# Reviewing a nanobody interface on SecB

The nanobody covers a patch of the Bacillota preprotein translocase subunit SecB where a helical face meets a β-strand and nearby loops. The helical face mixes polar and hydrophobic side chains, while the strand offers backbone hydrogen bonds and acidic groups. All structures and mutational effects here come from computation, and none is measured experimentally.

Target sequence: MEKIYERLIQMVDLNNLYLHSISSKRYYPDPFQGNVDVDIGMSQRLEYYKDDFFAALAIFYIHAREENNPENKVFDIEFSYILEYRLQKSNDIHLEKEGLEEAIKLFVQRNVPVNIWPYARELISQLTMRMGFPPLLIGTYKYIPQSSASSE

Starting nanobody: EVQLVESGGGLVQPGGSLRLSCAASGRTFLLNIMAWFRQAPGQEREFVAGIIWFLDLTLYADSVRGRFTNSRDNSKNTLYLQMNSLRAEDTAVYYCAAGENIRIARYWRESDLDYWGQGTLVTVSS

Predicted starting complex, target first:
Amino acid sequence: MEKIYERLIQMVDLNNLYLHSISSKRYYPDPFQGNVDVDIGMSQRLEYYKDDFFAALAIFYIHAREENNPENKVFDIEFSYILEYRLQKSNDIHLEKEGLEEAIKLFVQRNVPVNIWPYARELISQLTMRMGFPPLLIGTYKYIPQSSASSE
Amino acid sequence: EVQLVESGGGLVQPGGSLRLSCAASGRTFLLNIMAWFRQAPGQEREFVAGIIWFLDLTLYADSVRGRFTNSRDNSKNTLYLQMNSLRAEDTAVYYCAAGENIRIARYWRESDLDYWGQGTLVTVSS
């Protein structure tokens, strides 16, 4: 398994990446003052595999709630991306068909998060700015929106 | 398919230090997060510290921030928890946990983790 996976990662090329779905909502009341708890999750799965091509779905959710008042919603963001991969032919690397689908599933589990992270980070940053908040940069488990003069 | 074994628990005086280890084995390539939780008698299991493996990003509960340090050894698939300035309220069974899905939050809940160790007892008393 890991030997097939190691060969696979040398042959995989990220060929295309595009937004699959998106929804976002800013909640009332406005203006908001105070600290916000941000809950970010991601999952991924193999969507399609045939021949030298496979596609993965990466799904993100971001839930923002008032600190210490989790029933008070600040915003919700949910989106997904499709990542399309091709296996490059190589004269130096042979890839056995036996166990290949399992190695592709391992690639999706392990490598897709790394591949999608910058794109998710950029989208989240833009969406929060368009909602009138400071840009949220993922990698932070606590977010403090500064939407009023009290943040000065 | 993933096994977690904690070690390093024991009896220590207030203000002392202890280092916990969690060795992961099996299909460890599935893991994207690892964490420490603890449970004192009569209380719910609570989040202590976590790490997102590919980011090398650590998260700490407020009660342990500045006193506890998460670290890892990739060559041994081992997560460490260095516990300093121990207090009586740190007395608990400490559990190692791991998950396949990435989560970034103020704290992790038990449902965010897929695999659990059997726990190691830490007792802080004079």

Numbering runs sequentially along each chain and follows no antibody scheme. At the start, the binder's CDR1 lies by target Leu106, Gln109 and Arg110, and CDR2 covers target Pro113, Val114, Trp117, Gly139 and Tyr141. CDR3 pairs with the target backbone at Ile40 and Met42. Each round mutates the best design so far, called the parent, and is compared with it.

## Round 1: N32Q

Binder Asn32, in CDR1, only grazes target Gln44, Gln109 and Pro113. Changing it to glutamine is computed to be favorable, and the mutation is carried forward. Gln32 forms a hydrogen bond to the backbone of target Gln109, probably because the extra methylene brings its amide within reach.

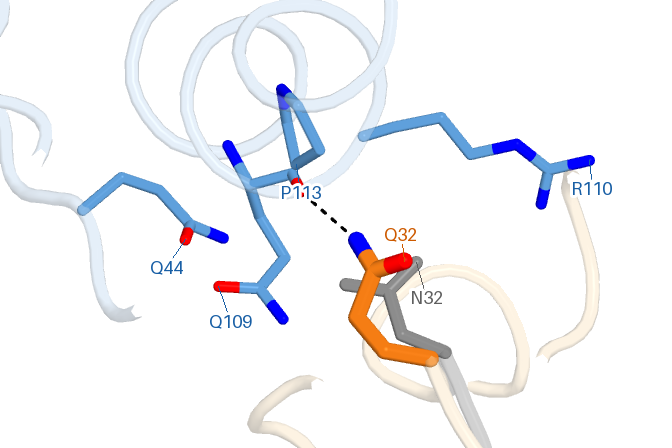
N32Q near target Gln44, Gln109, Arg110 and Pro113, with the old side chain gray, the new one orange and the target's residues blue. The close-ups each come from a single predicted structure, whose polar contacts are dashed; the text follows the consensus of the predictions, so the two can differ.

## Round 2: R103G

In CDR3, binder Arg103 forms a salt bridge with target Asp39. Glycine here is predicted to be severely damaging, so the parent stays. The variant cannot be placed reliably on the target. Losing the charge pair is a likely cause, and glycine may also loosen a stretch of backbone that must line up with the target strand.

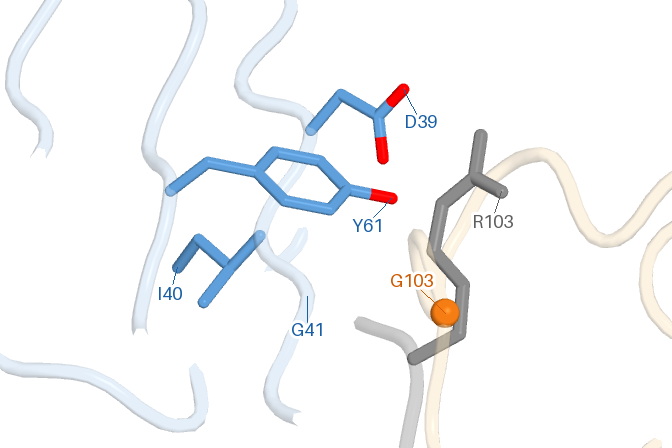
R103G laid onto the parent's pose, beside target Asp39, Ile40, Gly41 and Tyr61.

## Round 3: L55P

Binder Leu55, in CDR2, rests against target Trp117. Proline is predicted to be advantageous and becomes part of the parent. Pro55 keeps the tryptophan contact, although binder Ile104 loses its packing against target Ile40. The contacts do not explain the gain, but proline may stiffen the loop while still offering a nonpolar ring to the indole.

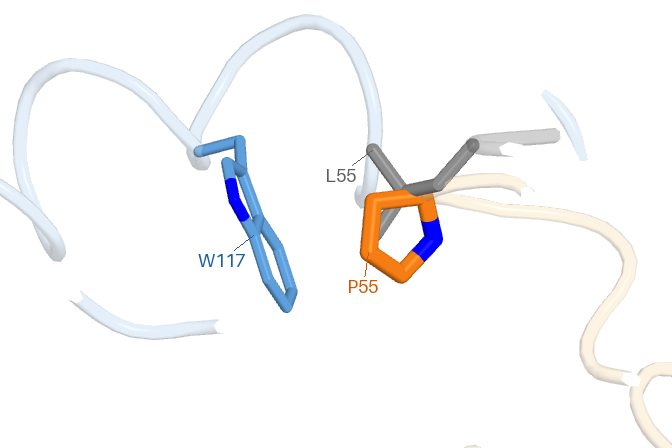
L55P beside target Trp117.

## Round 4: F54L

The neighboring binder residue, Phe54, lies across target Pro113, Val114 and Trp117. Its replacement by leucine is computed to be strongly unfavorable and is dropped. Leu54 retains only a glancing contact with Val114. This patch seems to need the breadth of an aromatic ring, which a smaller hydrophobic group cannot supply.

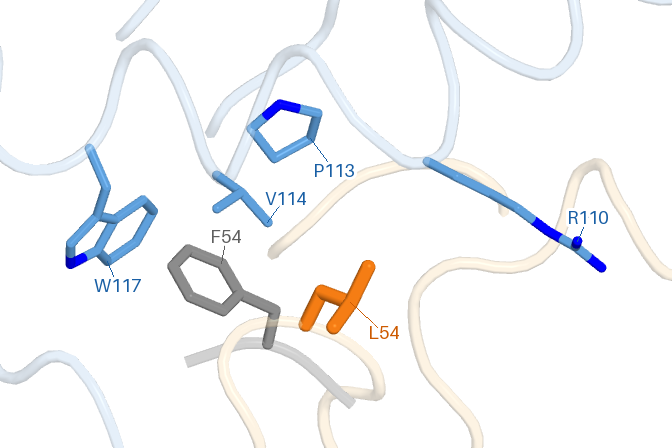
F54L with target Arg110, Pro113, Val114 and Trp117.

## Round 5: L30F

Binder Leu30, in CDR1, hydrogen-bonds through its backbone to target Gln109. With phenylalanine, the change is predicted to be highly damaging, and leucine remains. Phe30 merely brushes target Leu106, Gln109 and Arg110, and the backbone bonds to Gln109 from both binder residue 30 and binder Glu100 disappear. This ring apparently settles in a way that disturbs both.

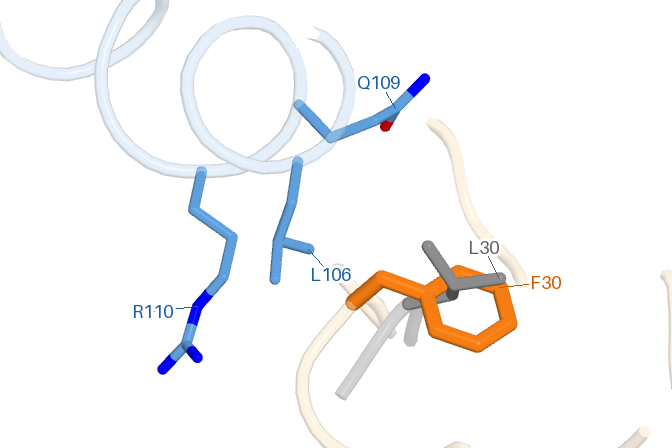
L30F near target Leu106, Gln109 and Arg110.

## Round 6: L30Y

The same Leu30, with its backbone bond to target Gln109, now becomes tyrosine. The mutation is predicted to be tolerated, with no clear gain, and the parent is unchanged. Tyr30 preserves that bond, lies against target Leu106 and Gln109, and hydrogen-bonds to the side chain and backbone of target Glu102. Binder Phe29 also regains a contact with target Glu2. The hydroxyl may help seat the ring where phenylalanine fails, though the added contacts bring no net benefit.

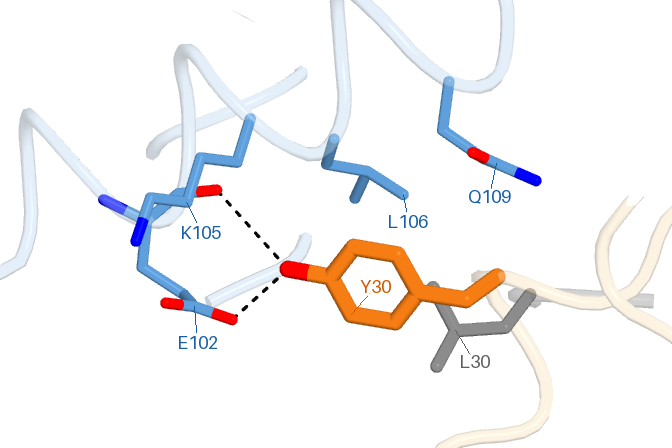
L30Y with target Glu102, Lys105, Leu106 and Gln109.

## Round 7: F29D, L30Y, W53F and E100L

In the binder's CDR1, Phe29 leans on target Leu106, and Leu30 makes its backbone bond to target Gln109. Binder Glu100, in CDR3, makes another, while Trp53, in CDR2, has no persistent partner on the target. Together the four mutations are computed to be favorable, and all enter the parent.

Asp29 still meets Leu106 but sits near the like charge of target Glu2. Tyr30 lies along target Lys105, Leu106 and Gln109, this time without the bonds to Glu102. Both backbone bonds to Gln109 survive, from Tyr30 and Leu100, and Phe53 stays clear of the target. No single mutation can be credited, and L30Y alone was neutral.

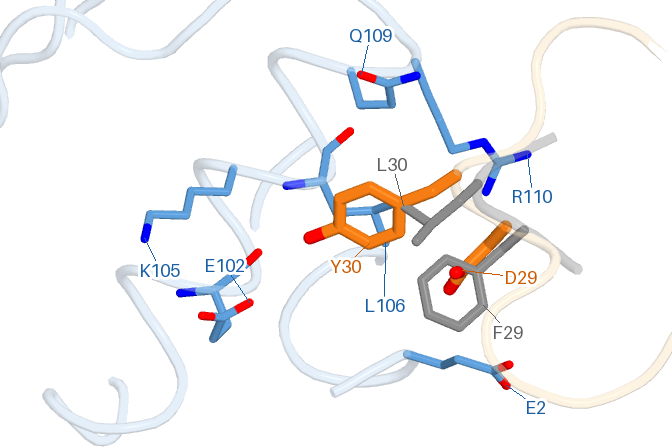
L30Y and F29D among target Glu2, Glu102, Lys105, Leu106, Gln109 and Arg110.

## Round 8: I102L

Binder Ile102, in CDR3, pairs backbone to backbone with target Met42 and nestles against Met42 and Pro113. Its isomer leucine is computed to be unfavorable and is not kept. Leu102 holds both interactions with Met42 but trades Pro113 for target Trp117. Isoleucine's β-branched shape may fit this spot better and favor the extended backbone that strand pairing requires.

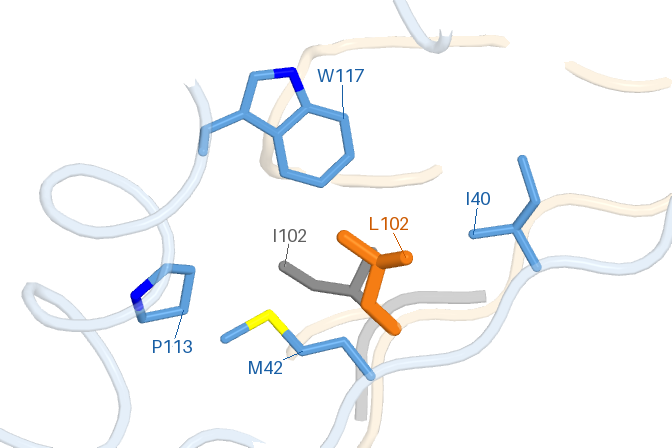
I102L with target Ile40, Met42, Pro113 and Trp117.

## Round 9: Q32D, F54N, L59H and R103A

Binder Gln32 bonds to the backbone of target Gln109, and Phe54 covers target Pro113, Val114 and Trp117. Binder Leu59, in CDR2, touches target Tyr141, and Arg103 pairs with target Asp39. The combination is predicted to be very damaging, leaving the parent in place. No trustworthy binding geometry emerges. The blame cannot be divided, although losing either Phe54 or Arg103 was already costly with other replacements.

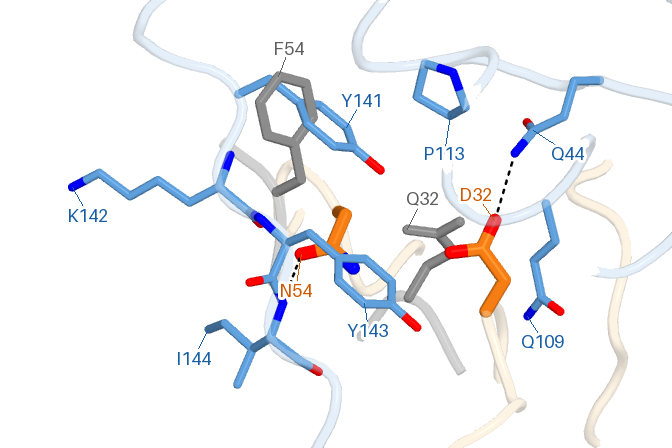
F54N and Q32D, shown with target Gln44, Gln109, Pro113, Tyr141, Lys142, Tyr143 and Ile144.

## Round 10: Y30H, R103V, I104A and R106M

Binder Tyr30 lies along the target helix, and Arg103 bridges to target Asp39. Also in CDR3, Ile104 pairs with the backbone of target Ile40 and contacts target Trp117, Thr140 and Tyr141. Binder Arg106 forms salt bridges with target Asp37 and Glu67 and rests on Tyr141.

This set is computed to be strongly unfavorable and is discarded. The binder's position becomes uncertain, plausibly because both arginines facing the acidic patch vanish along with a hydrophobic anchor. The individual effects cannot be separated.

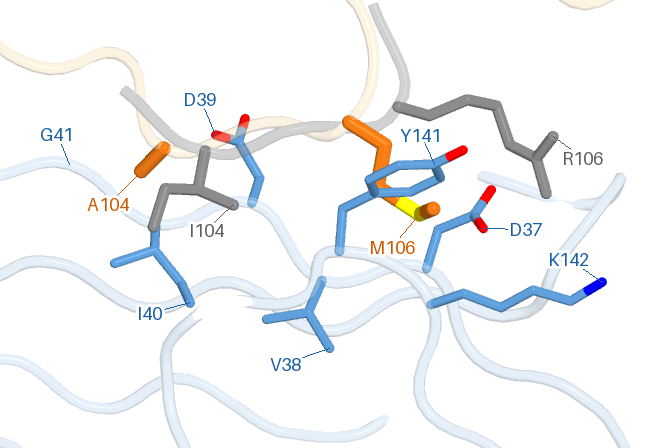
I104A and R106M laid onto the parent's pose, with target Asp37, Val38, Asp39, Ile40, Gly41, Tyr141 and Lys142.

## Round 11: F54V

Binder Phe54, spanning target Pro113, Val114 and Trp117, is changed to valine. The effect is predicted to be severely damaging, and phenylalanine stays. Val54 only skims Trp117. As with leucine, a smaller aliphatic side chain appears unable to cover the patch.

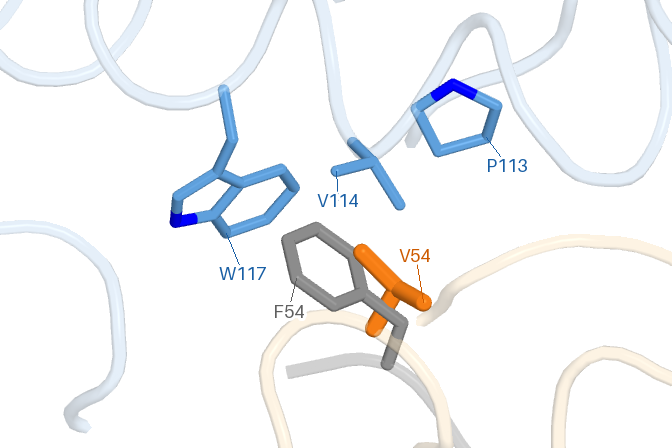
F54V beside target Pro113, Val114 and Trp117.

## Round 12: R109K

The binder's own Arg109, in CDR3, makes no lasting contact with the target. Lysine is predicted to be tolerated, with essentially no change, and is not adopted. Lys109 is equally uninvolved, as might be expected of a swap that preserves charge away from the contact surface.

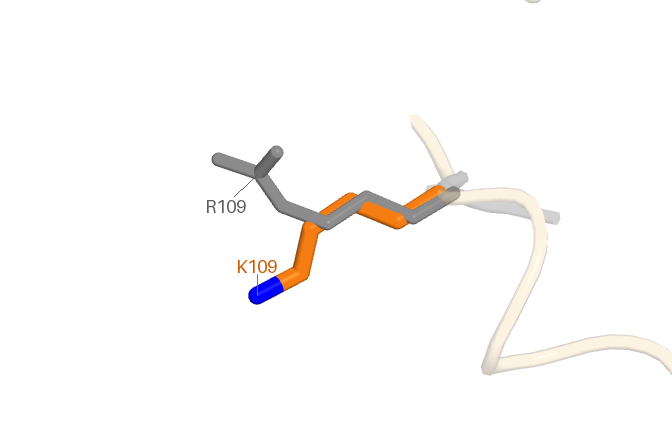
R109K, with no target residue near enough to be drawn.

## Round 13: L31T

Binder Leu31, in CDR1, also lacks a consistent target partner. Threonine is computed to be about neutral, so the parent keeps leucine. Thr31 does not engage the target either, which probably explains the indifference. Elsewhere, binder Arg106 gains a hydrogen bond to target Asn68 without evident benefit.

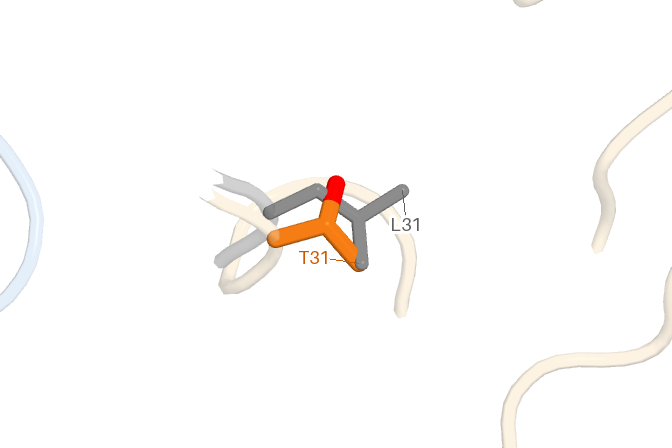
L31T, with no target residue within drawing range.

## Round 14: Y30Q

Binder Tyr30 contacts target Lys105, Leu106 and Gln109 and bonds to Gln109 through its backbone. Glutamine in its place is computed to be highly unfavorable and is rejected. Gln30 loses hold of the target, the binder shifts, and the backbone bond from binder Leu100 to Gln109 breaks too. Among the single mutations here, the likely distinction is whether a residue keeps both bonds to Gln109: leucine and tyrosine do, while phenylalanine and glutamine do not.

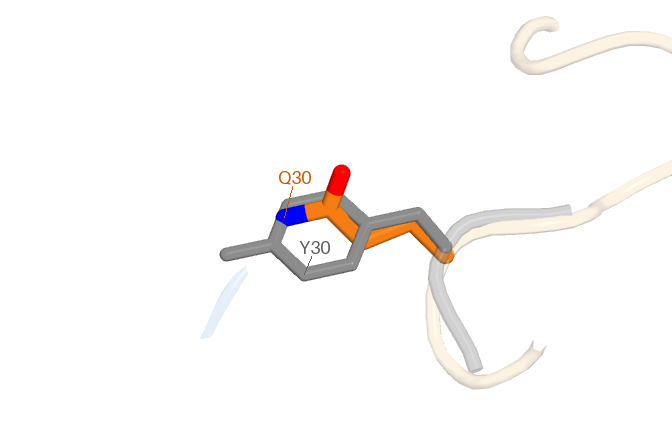
Y30Q with the old binder laid onto the new pose, and no target residue close enough to be drawn.

## Round 15: I104K

Binder Ile104 pairs with the backbone of target Ile40 and sits among target Trp117, Thr140 and Tyr141. Lysine is predicted to be severely damaging and is not retained. The variant finds no dependable placement, probably because a flexible, charged side chain suits this largely nonpolar site poorly.

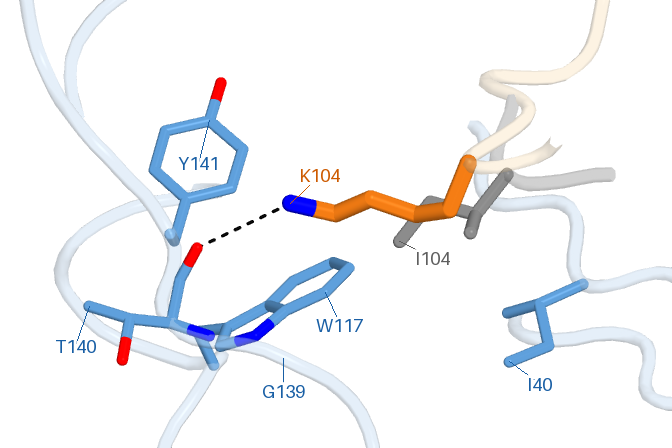
I104K with target Ile40, Trp117, Gly139, Thr140 and Tyr141.

## The resulting design

The best design is the one from round 7, carrying F29D, L30Y, N32Q, W53F, L55P and E100L. It is predicted to be far better than the start, with a confidently modelled interface. That interface also includes a salt bridge from binder Arg27 to target Glu102 and a hydrogen bond from framework Arg65 to target Tyr141.

Final nanobody: EVQLVESGGGLVQPGGSLRLSCAASGRTDYLQIMAWFRQAPGQEREFVAGIIFFPDLTLYADSVRGRFTNSRDNSKNTLYLQMNSLRAEDTAVYYCAAGLNIRIARYWRESDLDYWGQGTLVTVSS

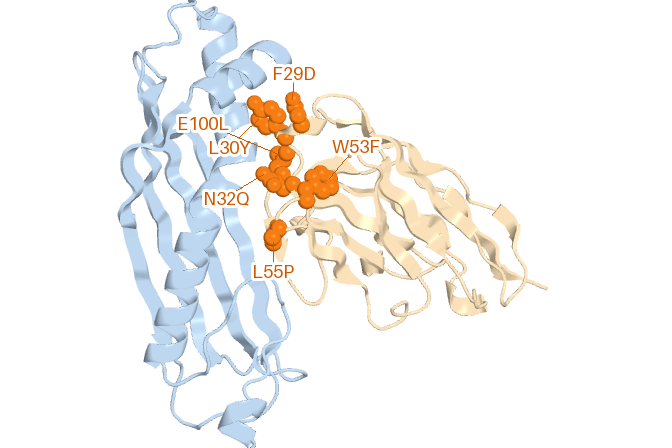
The whole final complex, with the target pale blue, the binder pale orange and side chains that differ from the start as orange spheres.

## What this target wants

Along the target strand, the predictions favor a CDR3 that pairs with Ile40 and Met42 through isoleucines at binder positions 102 and 104. They favor binder Arg103 opposite target Asp39. Binder Arg106 complements target Asp37 and Glu67, though it is never mutated alone.

Over target Pro113, Val114 and Trp117, they favor a broad aromatic side chain, binder Phe54, with proline beside it at 55. At target Gln109, they favor glutamine at binder position 32 and intact backbone bonds from positions 30 and 100, with tyrosine or leucine at 30. Binder positions 31 and 109 accept the substitutions tried.

The changes predicted to weaken binding, and so to be avoided, are shrinking binder Phe54, removing Arg103, putting lysine at 104 or leucine at 102, and placing phenylalanine or glutamine at 30.